Interviewer: The binder covers a largely helical surface of a tetrapod superoxide dismutase, where charged side chains and a short loop border a nonpolar patch.

The target sequence is: MEKVQGEMEIERWERSEEISDAEKKVIQETWSRVYANCEDVGVSILIRFFVNFPSAKQYFSQFKHMEDPLEMERSLQLRKHARRVMGAINTVVENLNDSEKVSSVLALVGKAHALKHKVEPIYFKKLTGVMLEVIAEEYANDFTPEAHGAWTKMKTLIYTHVTAAYKEVGWAQYPTATL

The starting minibinder, 71 residues long, is: SAAEEAFKREESRFLLGDVLQETRKFAERDAALNGGKPPPRAVVQDAFETLLTVDGYFLQDALEDFAIERQ

Predicted complex (target, then binder):
């Protein structure tokens, strides 16, 4: 199919959203610090996510009645879930240099949530936004503008692949994400 | 419990099916980027094992949700 001028400009814009080799290294370096304390950081992320977006708890029978952050901090089930969420993110980060494998991992994640849990895809955008906030606060003195930019691209990568997986399995049409 | 084991078996079958499908798609995309040449078996095996690891996280979550809902 022959490309028109506007389509070529859109493709150039889209290529500027790709994560560079330098940006991948920054993500991997900052992530390694986070992952050293993965359970505590993961718990912080989930608690903030549920406090900021209480509707997200509807998908978790074990968490939907928890209103107190102190109760959440003490929950063994929440800590185990946090460990698994952080493990999934770690799998993506470890494979950032293999774009086809990252696509496959995120497709698996998206399909599982769309088909088994019926989770609205916007919650991936919300969760990764909270993740970035927590990472930036934990390492504020060392979290450079370059790191923030790279992680913003990481959020877009995750959301783009997840929404593509939702579309593949026939979920309702989704608006373009704004990060 | 027998109910938990039955749930585990069914959920494992569903998740394995997804892993196999995504592994096949990975191999097809890799081949398309390399002129139709199928990727080495070791590369496909590595992708399969990576996806299976993530699948394990989902299985563990599902088993815990199932056990809590039955209490």
């Amino acid at each position: 199919m022959e490309k028109v001028q506007g389509e070529m400009e859109i493709e150039r814009w889209e290529r500027s959203e790709e994560i560079s080799d330098a940006e991948k290294k920054v993500i991997q370096e900052t992530w390694s610090r986070v992952y050293a304390n993965c359970e505590d950081v993961g718990v912080s992320i989930l608690i903030r996510f549920f406090v900021n977006f209480p509707s997200a708890k509807q998908y978790f029978s074990q968490f939907k009645h928890m209103e107190d952050p102190l109760e959440m901090e003490r929950s063994l089930q929440l800590r185990k879930h946090a460990r698994r969420v952080m493990g999934a993110i770690n799998t993506v980060v470890e494979n950032l240099n293999d774009s086809e494998k990252v696509s496959s991992v995120l497709a698996l994640v998206g399909k599982a949530h769309a088909l088994k849990h019926k989770v609205e895809p916007i919650y991936f955008k919300k969760l990764t936004g909270v993740m970035l906030e927590v990472i930036a606060e934990e390492y504020a003195n060392d979290f450079t503008p370059e790191a923030h930019g790279a992680w913003t691209k990481m959020k877009t990568l995750i959301y783009t692949h997840v929404t593509a997986a939702y579309k593949e399995v026939g979920w309702a049409q989704y608006p373009t994400a704004t990060l | 419990s027998a109910a938990e084991e039955a749930f585990k078996r069914e959920e494992s079958r569903f998740l394995l099916g997804d892993v196999l499908q995504e592994t096949r798609k990975f191999a097809e995309r890799d081949a398309a980027l390399n002129g139709g040449k199928p990727p080495p078996r070791a590369v496909v095996q590595d992708a399969f094992e990576t996806l299976l690891t993530v699948d394990g996280y989902f299985l563990q979550d599902a088993l815990e949700d199932f056990a809590i809902e039955r209490q």

How do they meet?

Designer: Through two binder helices. The first lies along the target's Glu100 to Lys116, and the second runs from its Lys101 past Leu108 and Arg84 to the loop at Ser61. However plausible, these structures and binding effects are computed, not measured.

Interviewer: The opening round puts glutamine in place of the binder's Glu22, which forms a salt bridge with target Lys111 but sits near the like-charged Glu168. What happens?

Designer: The mutation is predicted to be very harmful, and no reliable bound arrangement emerges. Glutamine keeps the shape without the charge, so attraction to Lys111 probably outweighs any repulsion from Glu168.

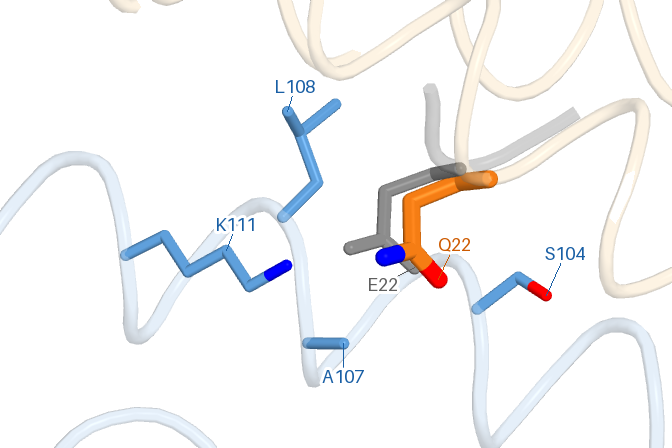
Glutamine (orange) in place of Glu22 (gray), with target Ser104, Ala107, Leu108 and Lys111 in blue. Each close-up shows one of several predicted models, with close polar atoms joined by dashes; some don't hold up in repeat predictions, and the text doesn't count them.

Interviewer: On the second helix, Glu69 rests against target Ser61 and hydrogen-bonds to it. What about tyrosine in its place?

Designer: The modelled interface deteriorates sharply against the starting design. The binder's placement becomes uncertain, so I can only suggest that a large, neutral ring suits this spot poorly.

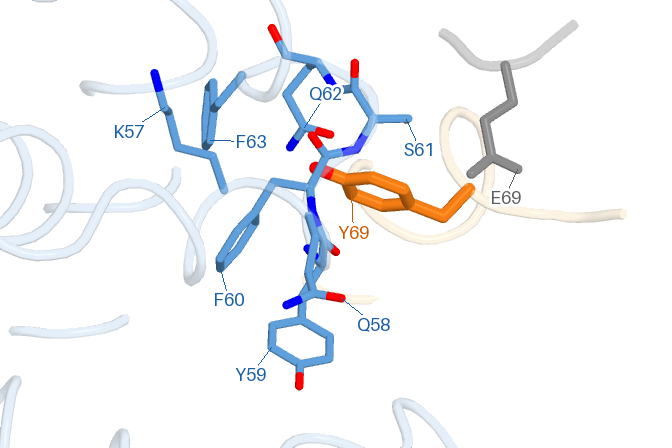
Tyrosine in place of Glu69, overlaid on the earlier pose, with target residues Lys57 to Phe63.

Interviewer: And leucine in place of Phe58, whose ring touches target Val109, Ala112 and His113?

Designer: That is predicted to be helpful, and this variant becomes the running best. Leucine meets target Leu108 and Ala112, while the binder's Ile68 gains contact with target Ser61. A smaller hydrophobic side chain may let the helix settle more comfortably.

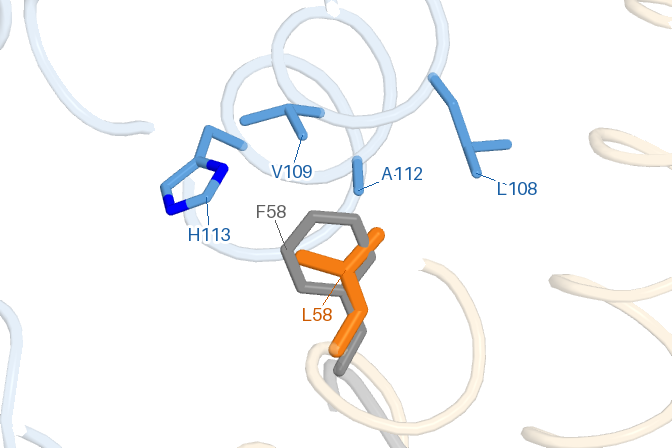
Leucine in place of Phe58, with target Leu108, Val109, Ala112 and His113.

Interviewer: With Leu58 carried forward, take histidine in place of Arg29. The arginine lies against target Glu100, pairs with its charge, and hydrogen-bonds to its backbone and to Ser104.

Designer: The modelled interface deteriorates greatly. Histidine still touches Glu100 but makes none of those polar bonds, probably because it is shorter and mostly neutral. Elsewhere, binder Gln21 loses its hydrogen bond to target Lys111, although binder Glu11 gains contact with target Lys116.

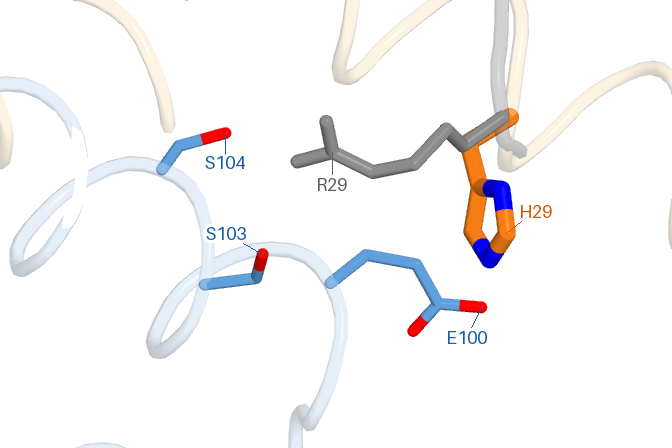
Histidine in place of Arg29, with target Glu100, Ser103 and Ser104.

Interviewer: Nearby, the binder's Phe26 covers target Glu100 and Lys101. How does methionine fare in its place?

Designer: It is predicted to be harmful. Methionine keeps the contact with Glu100 but loses Lys101. The broad ring seems better able to cover the carbon stems of both charged side chains.

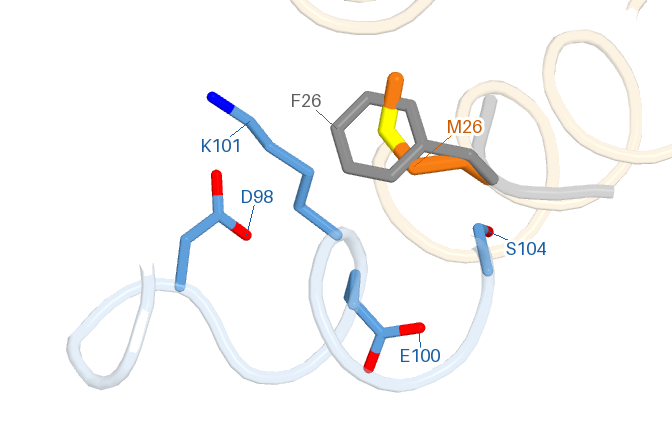
Methionine in place of Phe26, with target Asp98, Glu100, Lys101 and Ser104.

Interviewer: What does asparagine do in place of Arg29, the partner of target Glu100 and Ser104?

Designer: The predicted harm is large, and the binder has no dependable placement. Asparagine can form hydrogen bonds, but it likely lacks the reach and charge this site favors.

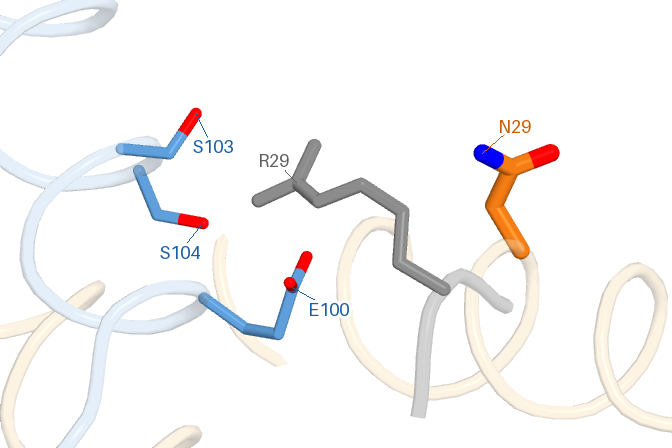
Asparagine in place of Arg29, overlaid on the earlier pose, with target Glu100, Ser103 and Ser104.

Interviewer: And leucine in place of Arg29, facing those same target residues?

Designer: Here too the modelled interface deteriorates severely, leaving no convincing complex. Leucine offers nonpolar surface without charge or side-chain hydrogen bonds, which suggests that packing alone cannot do arginine's job.

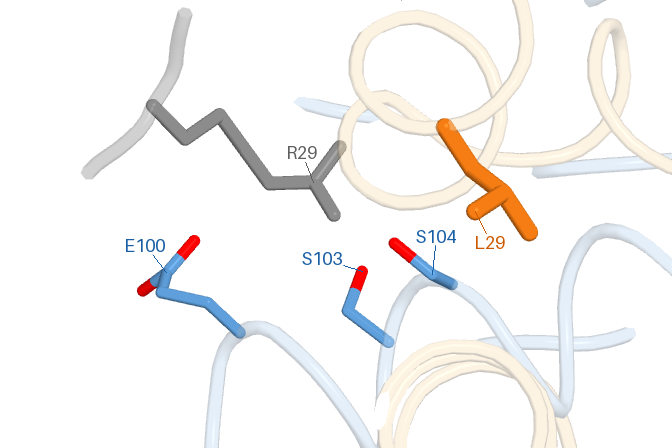
Leucine in place of Arg29, overlaid on the earlier pose, with target Glu100, Ser103 and Ser104.

Interviewer: The next round has methionine in place of Tyr57, which lies over target Arg84, Gly87 and Ala88.

Designer: This mutation is predicted to be harmful. Methionine touches the same residues, and binder Leu15 even gains contact with target Lys116, so the contacts don't explain it. Perhaps a flat ring better covers the shallow surface that glycine and alanine leave.

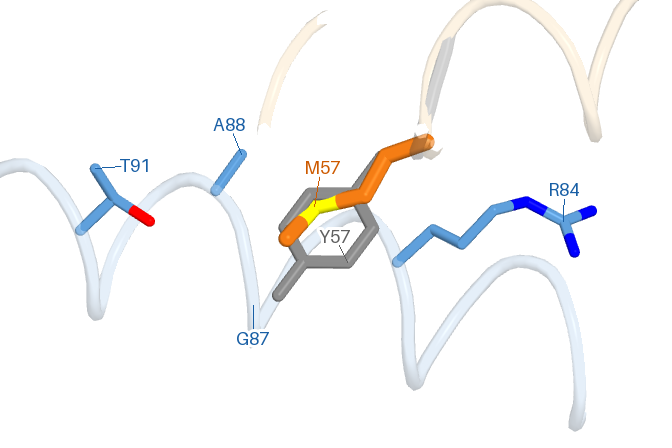
Methionine in place of Tyr57, with target Arg84, Gly87, Ala88 and Thr91.

Interviewer: Tyrosine in place of Glu69 comes up again, now alongside Leu58. The glutamate still touches and hydrogen-bonds to target Ser61. What is the result?

Designer: Once more it is predicted to be very harmful, with the binding geometry unresolved. The change at binder position 58 apparently does nothing to accommodate the tyrosine.

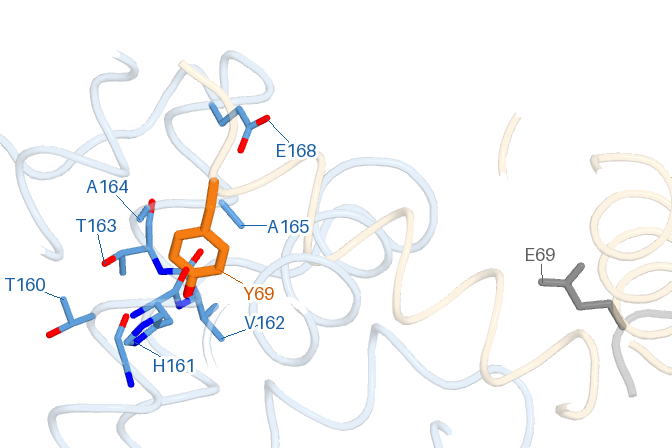
Tyrosine in place of Glu69, overlaid on the earlier pose, with target Tyr159 to Ala165 and Glu168.

Interviewer: The binder's Asp61 hydrogen-bonds to target His81 and sits against Arg84 in a salt bridge. What follows from phenylalanine in its place?

Designer: A steep deterioration of the modelled interface, with no trustworthy pose. The polar bonds are no longer possible, but the trouble may simply be fitting a bulky ring beside His81 and Arg84.

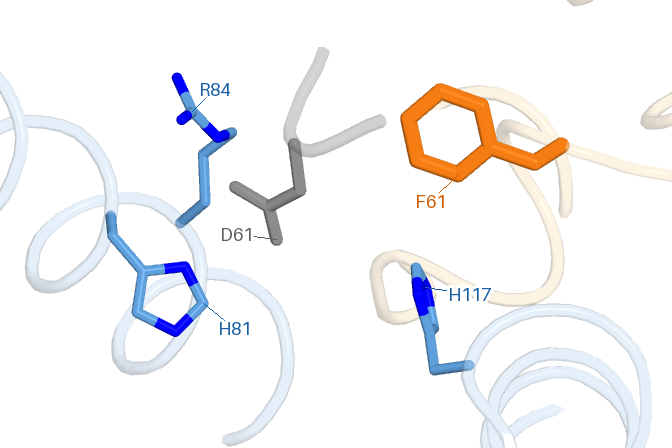
Phenylalanine in place of Asp61, overlaid on the earlier pose, with target His81, Arg84 and His117.

Interviewer: How about tyrosine in place of Leu58, which touches target Leu108 and Ala112?

Designer: That is predicted to be highly harmful, and the binder cannot be placed with confidence. Phenylalanine already ranks below leucine here, and tyrosine adds a hydroxyl that is probably costly to bury against a nonpolar patch.

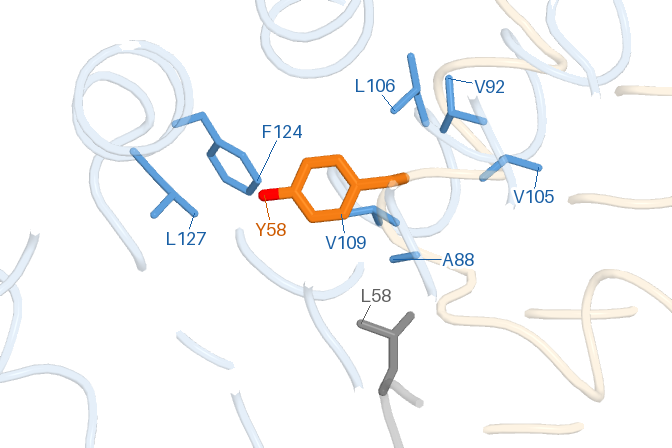
Tyrosine in place of Leu58, overlaid on the earlier pose, with target residues including Ala88, Val92, Val105 and Val109.

Interviewer: Next is alanine in place of Ile68, which leans on the target loop at Ser61 and Gln62.

Designer: The modelled interface improves, so Ala68 joins Leu58 in the running best. Alanine touches both loop residues, while binder Glu69 loses its hold on Ser61, suggesting that contact is dispensable. A small side chain may fit more easily against the loop.

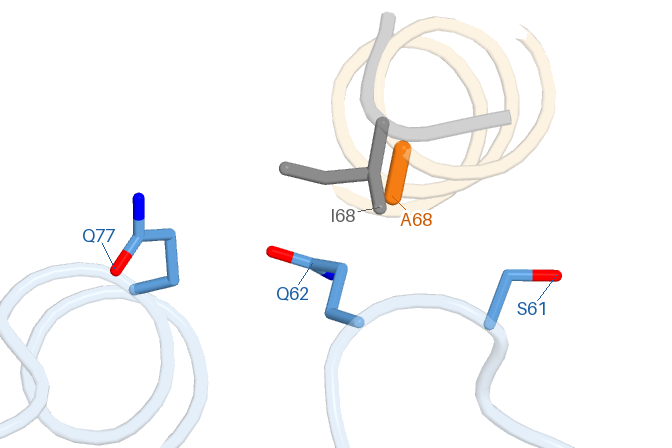
Alanine in place of Ile68, with target Ser61, Gln62 and Gln77.

Interviewer: On that design, what about methionine in place of Gln60, which rests against target Arg84?

Designer: The prediction is that it is very harmful. No clear bound structure is available to show why, though glutamine's polar tip may suit the arginine's surroundings better than methionine does.

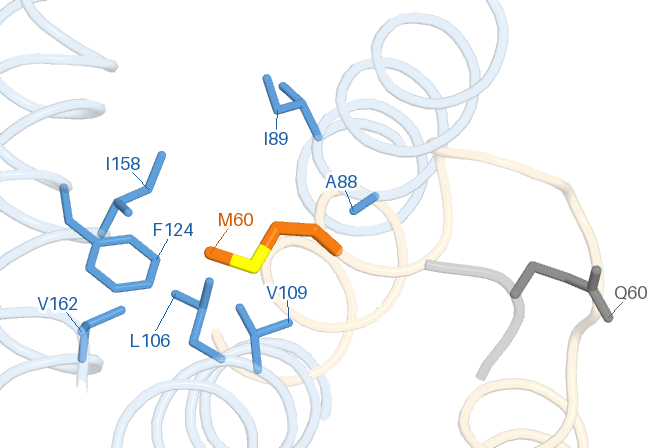
Methionine in place of Gln60, overlaid on the earlier pose, with target residues including Ala88, Ile89, Leu106 and Phe124.

Interviewer: This round combines asparagine in place of Leu15 with valine in place of Ala68. The leucine only grazes target Ala112, and the alanine meets target Ser61 and Gln62.

Designer: Together they make the modelled interface deteriorate badly, and the pose is uncertain. Asparagine might weaken the first helix, or branched valine might crowd the loop, but neither mutation can be singled out.

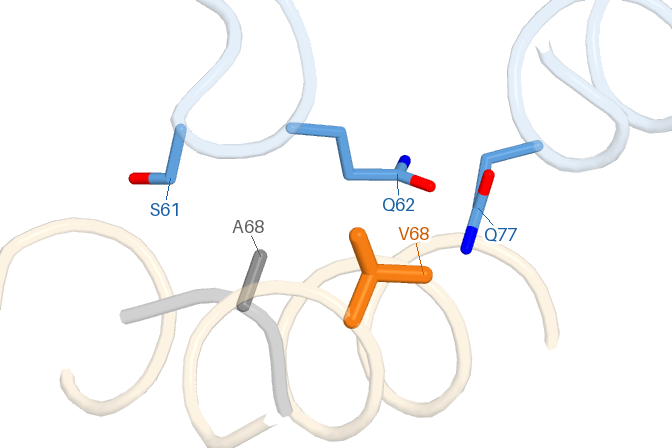
Valine in place of Ala68, overlaid on the earlier pose, with target Ser61, Gln62 and Gln77.

Interviewer: Another pair is alanine in place of Lys25 and isoleucine in place of Glu64. The lysine pairs with target Glu168 near the like-charged Lys111, and the glutamate pairs with target Lys80 and Arg84.

Designer: The combination is predicted to be strongly harmful, with no credible docking. Removing salt bridges from both helices is a plausible cause, though each mutation's share is unknown.

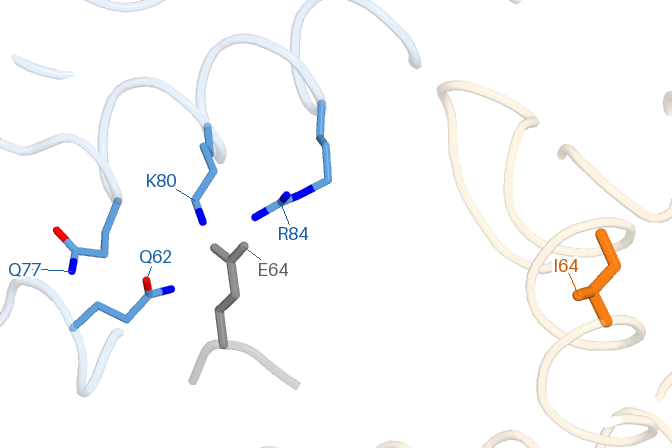
Isoleucine in place of Glu64, overlaid on the earlier pose, with target Gln62, Gln77, Lys80 and Arg84.

Interviewer: What about just aspartate in place of Glu64, that partner of target Lys80 and Arg84?

Designer: It is predicted to be harmless, ranking about level, so the running best keeps glutamate. The shorter acid holds on to Arg84 and loses Lys80, which implies that the Lys80 bridge adds little.

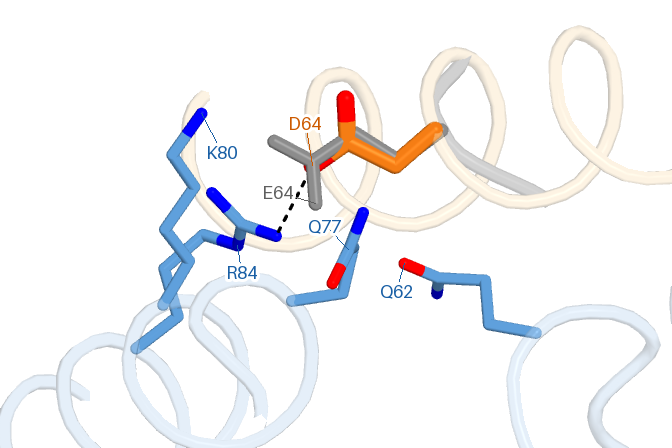
Aspartate in place of Glu64, with target Gln62, Gln77, Lys80 and Arg84.

Interviewer: And alanine in place of Asp61, which bonds to target His81 and Arg84?

Designer: The modelled interface ranks much the same, and Asp61 stays. Alanine touches Arg84 without the salt bridge or the hydrogen bond to His81. Since those bonds appear expendable, bulk is the likelier explanation for the phenylalanine result.

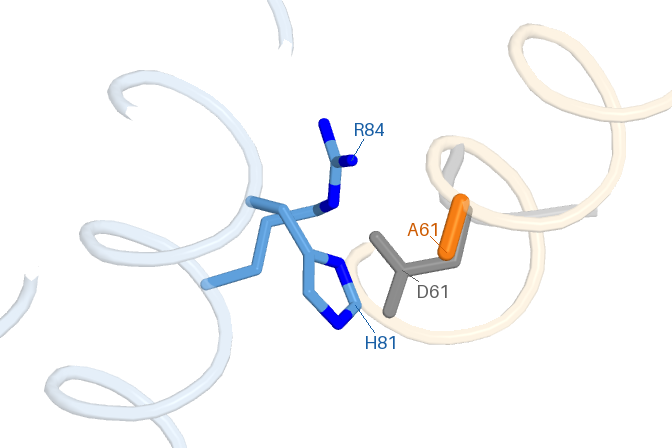
Alanine in place of Asp61, with target His81 and Arg84.

Interviewer: Now take lysine in place of Asp30 with alanine in place of Asp55. Asp30 has no lasting contact with the target, and Asp55 just brushes its Leu108.

Designer: The pair is predicted to be helpful and enters the running best. Lys30 lies against target Glu100 and forms salt bridges with it and Asp98, while Ala55 still only skims Leu108. Binder Arg29 gives up its salt bridge and backbone hydrogen bond to Glu100, and binder Asp61 gains packing against target His81. The benefit could come from matching the acidic patch, removing a charge near Leu108, or both.

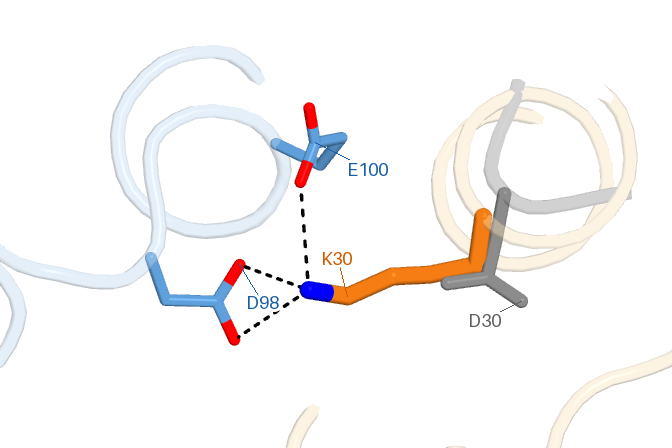
Lysine in place of Asp30, with target Asp98 and Glu100.

Interviewer: Which design is best overall?

Designer: The one carrying Lys30, Ala55, Leu58 and Ala68, whose confidently predicted interface ranks far above the start. Its sequence is: SAAEEAFKREESRFLLGDVLQETRKFAERKAALNGGKPPPRAVVQDAFETLLTVAGYLLQDALEDFAAERQ

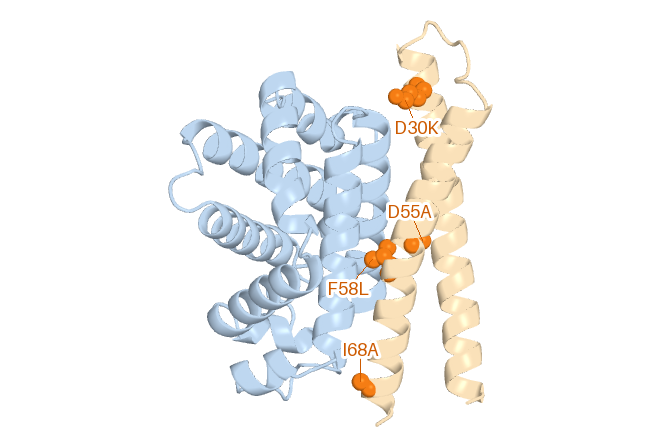
The whole final complex, with the target pale blue, the binder pale orange and side chains that differ from the start as orange spheres.

Interviewer: So what does this target want from a binder?

Designer: The predictions favor a hydrophobic center with matched charges around it. The binder's Val19, Leu51, Val54 and Leu58 gather on target Leu108, and position 58 prefers leucine to either ring tried. Rings do better than methionine at binder positions 26 and 57.

On the first helix, they favor an acid at 22 for target Lys111, and arginine at 29, reaching target Glu100, Ser103 and Ser104. Lysine at 30, facing target Asp98 and Glu100, is supported only together with alanine at 55.

On the second helix, they favor glutamine at 60, a small residue at 61 and either acid at 64, all around target Arg84. At the target loop, binder Asp65 supplies hydrogen bonds and alanine suits position 68. They argue against neutralizing binder Glu22, shortening Arg29, or putting bulky rings at 58, 61 or 69.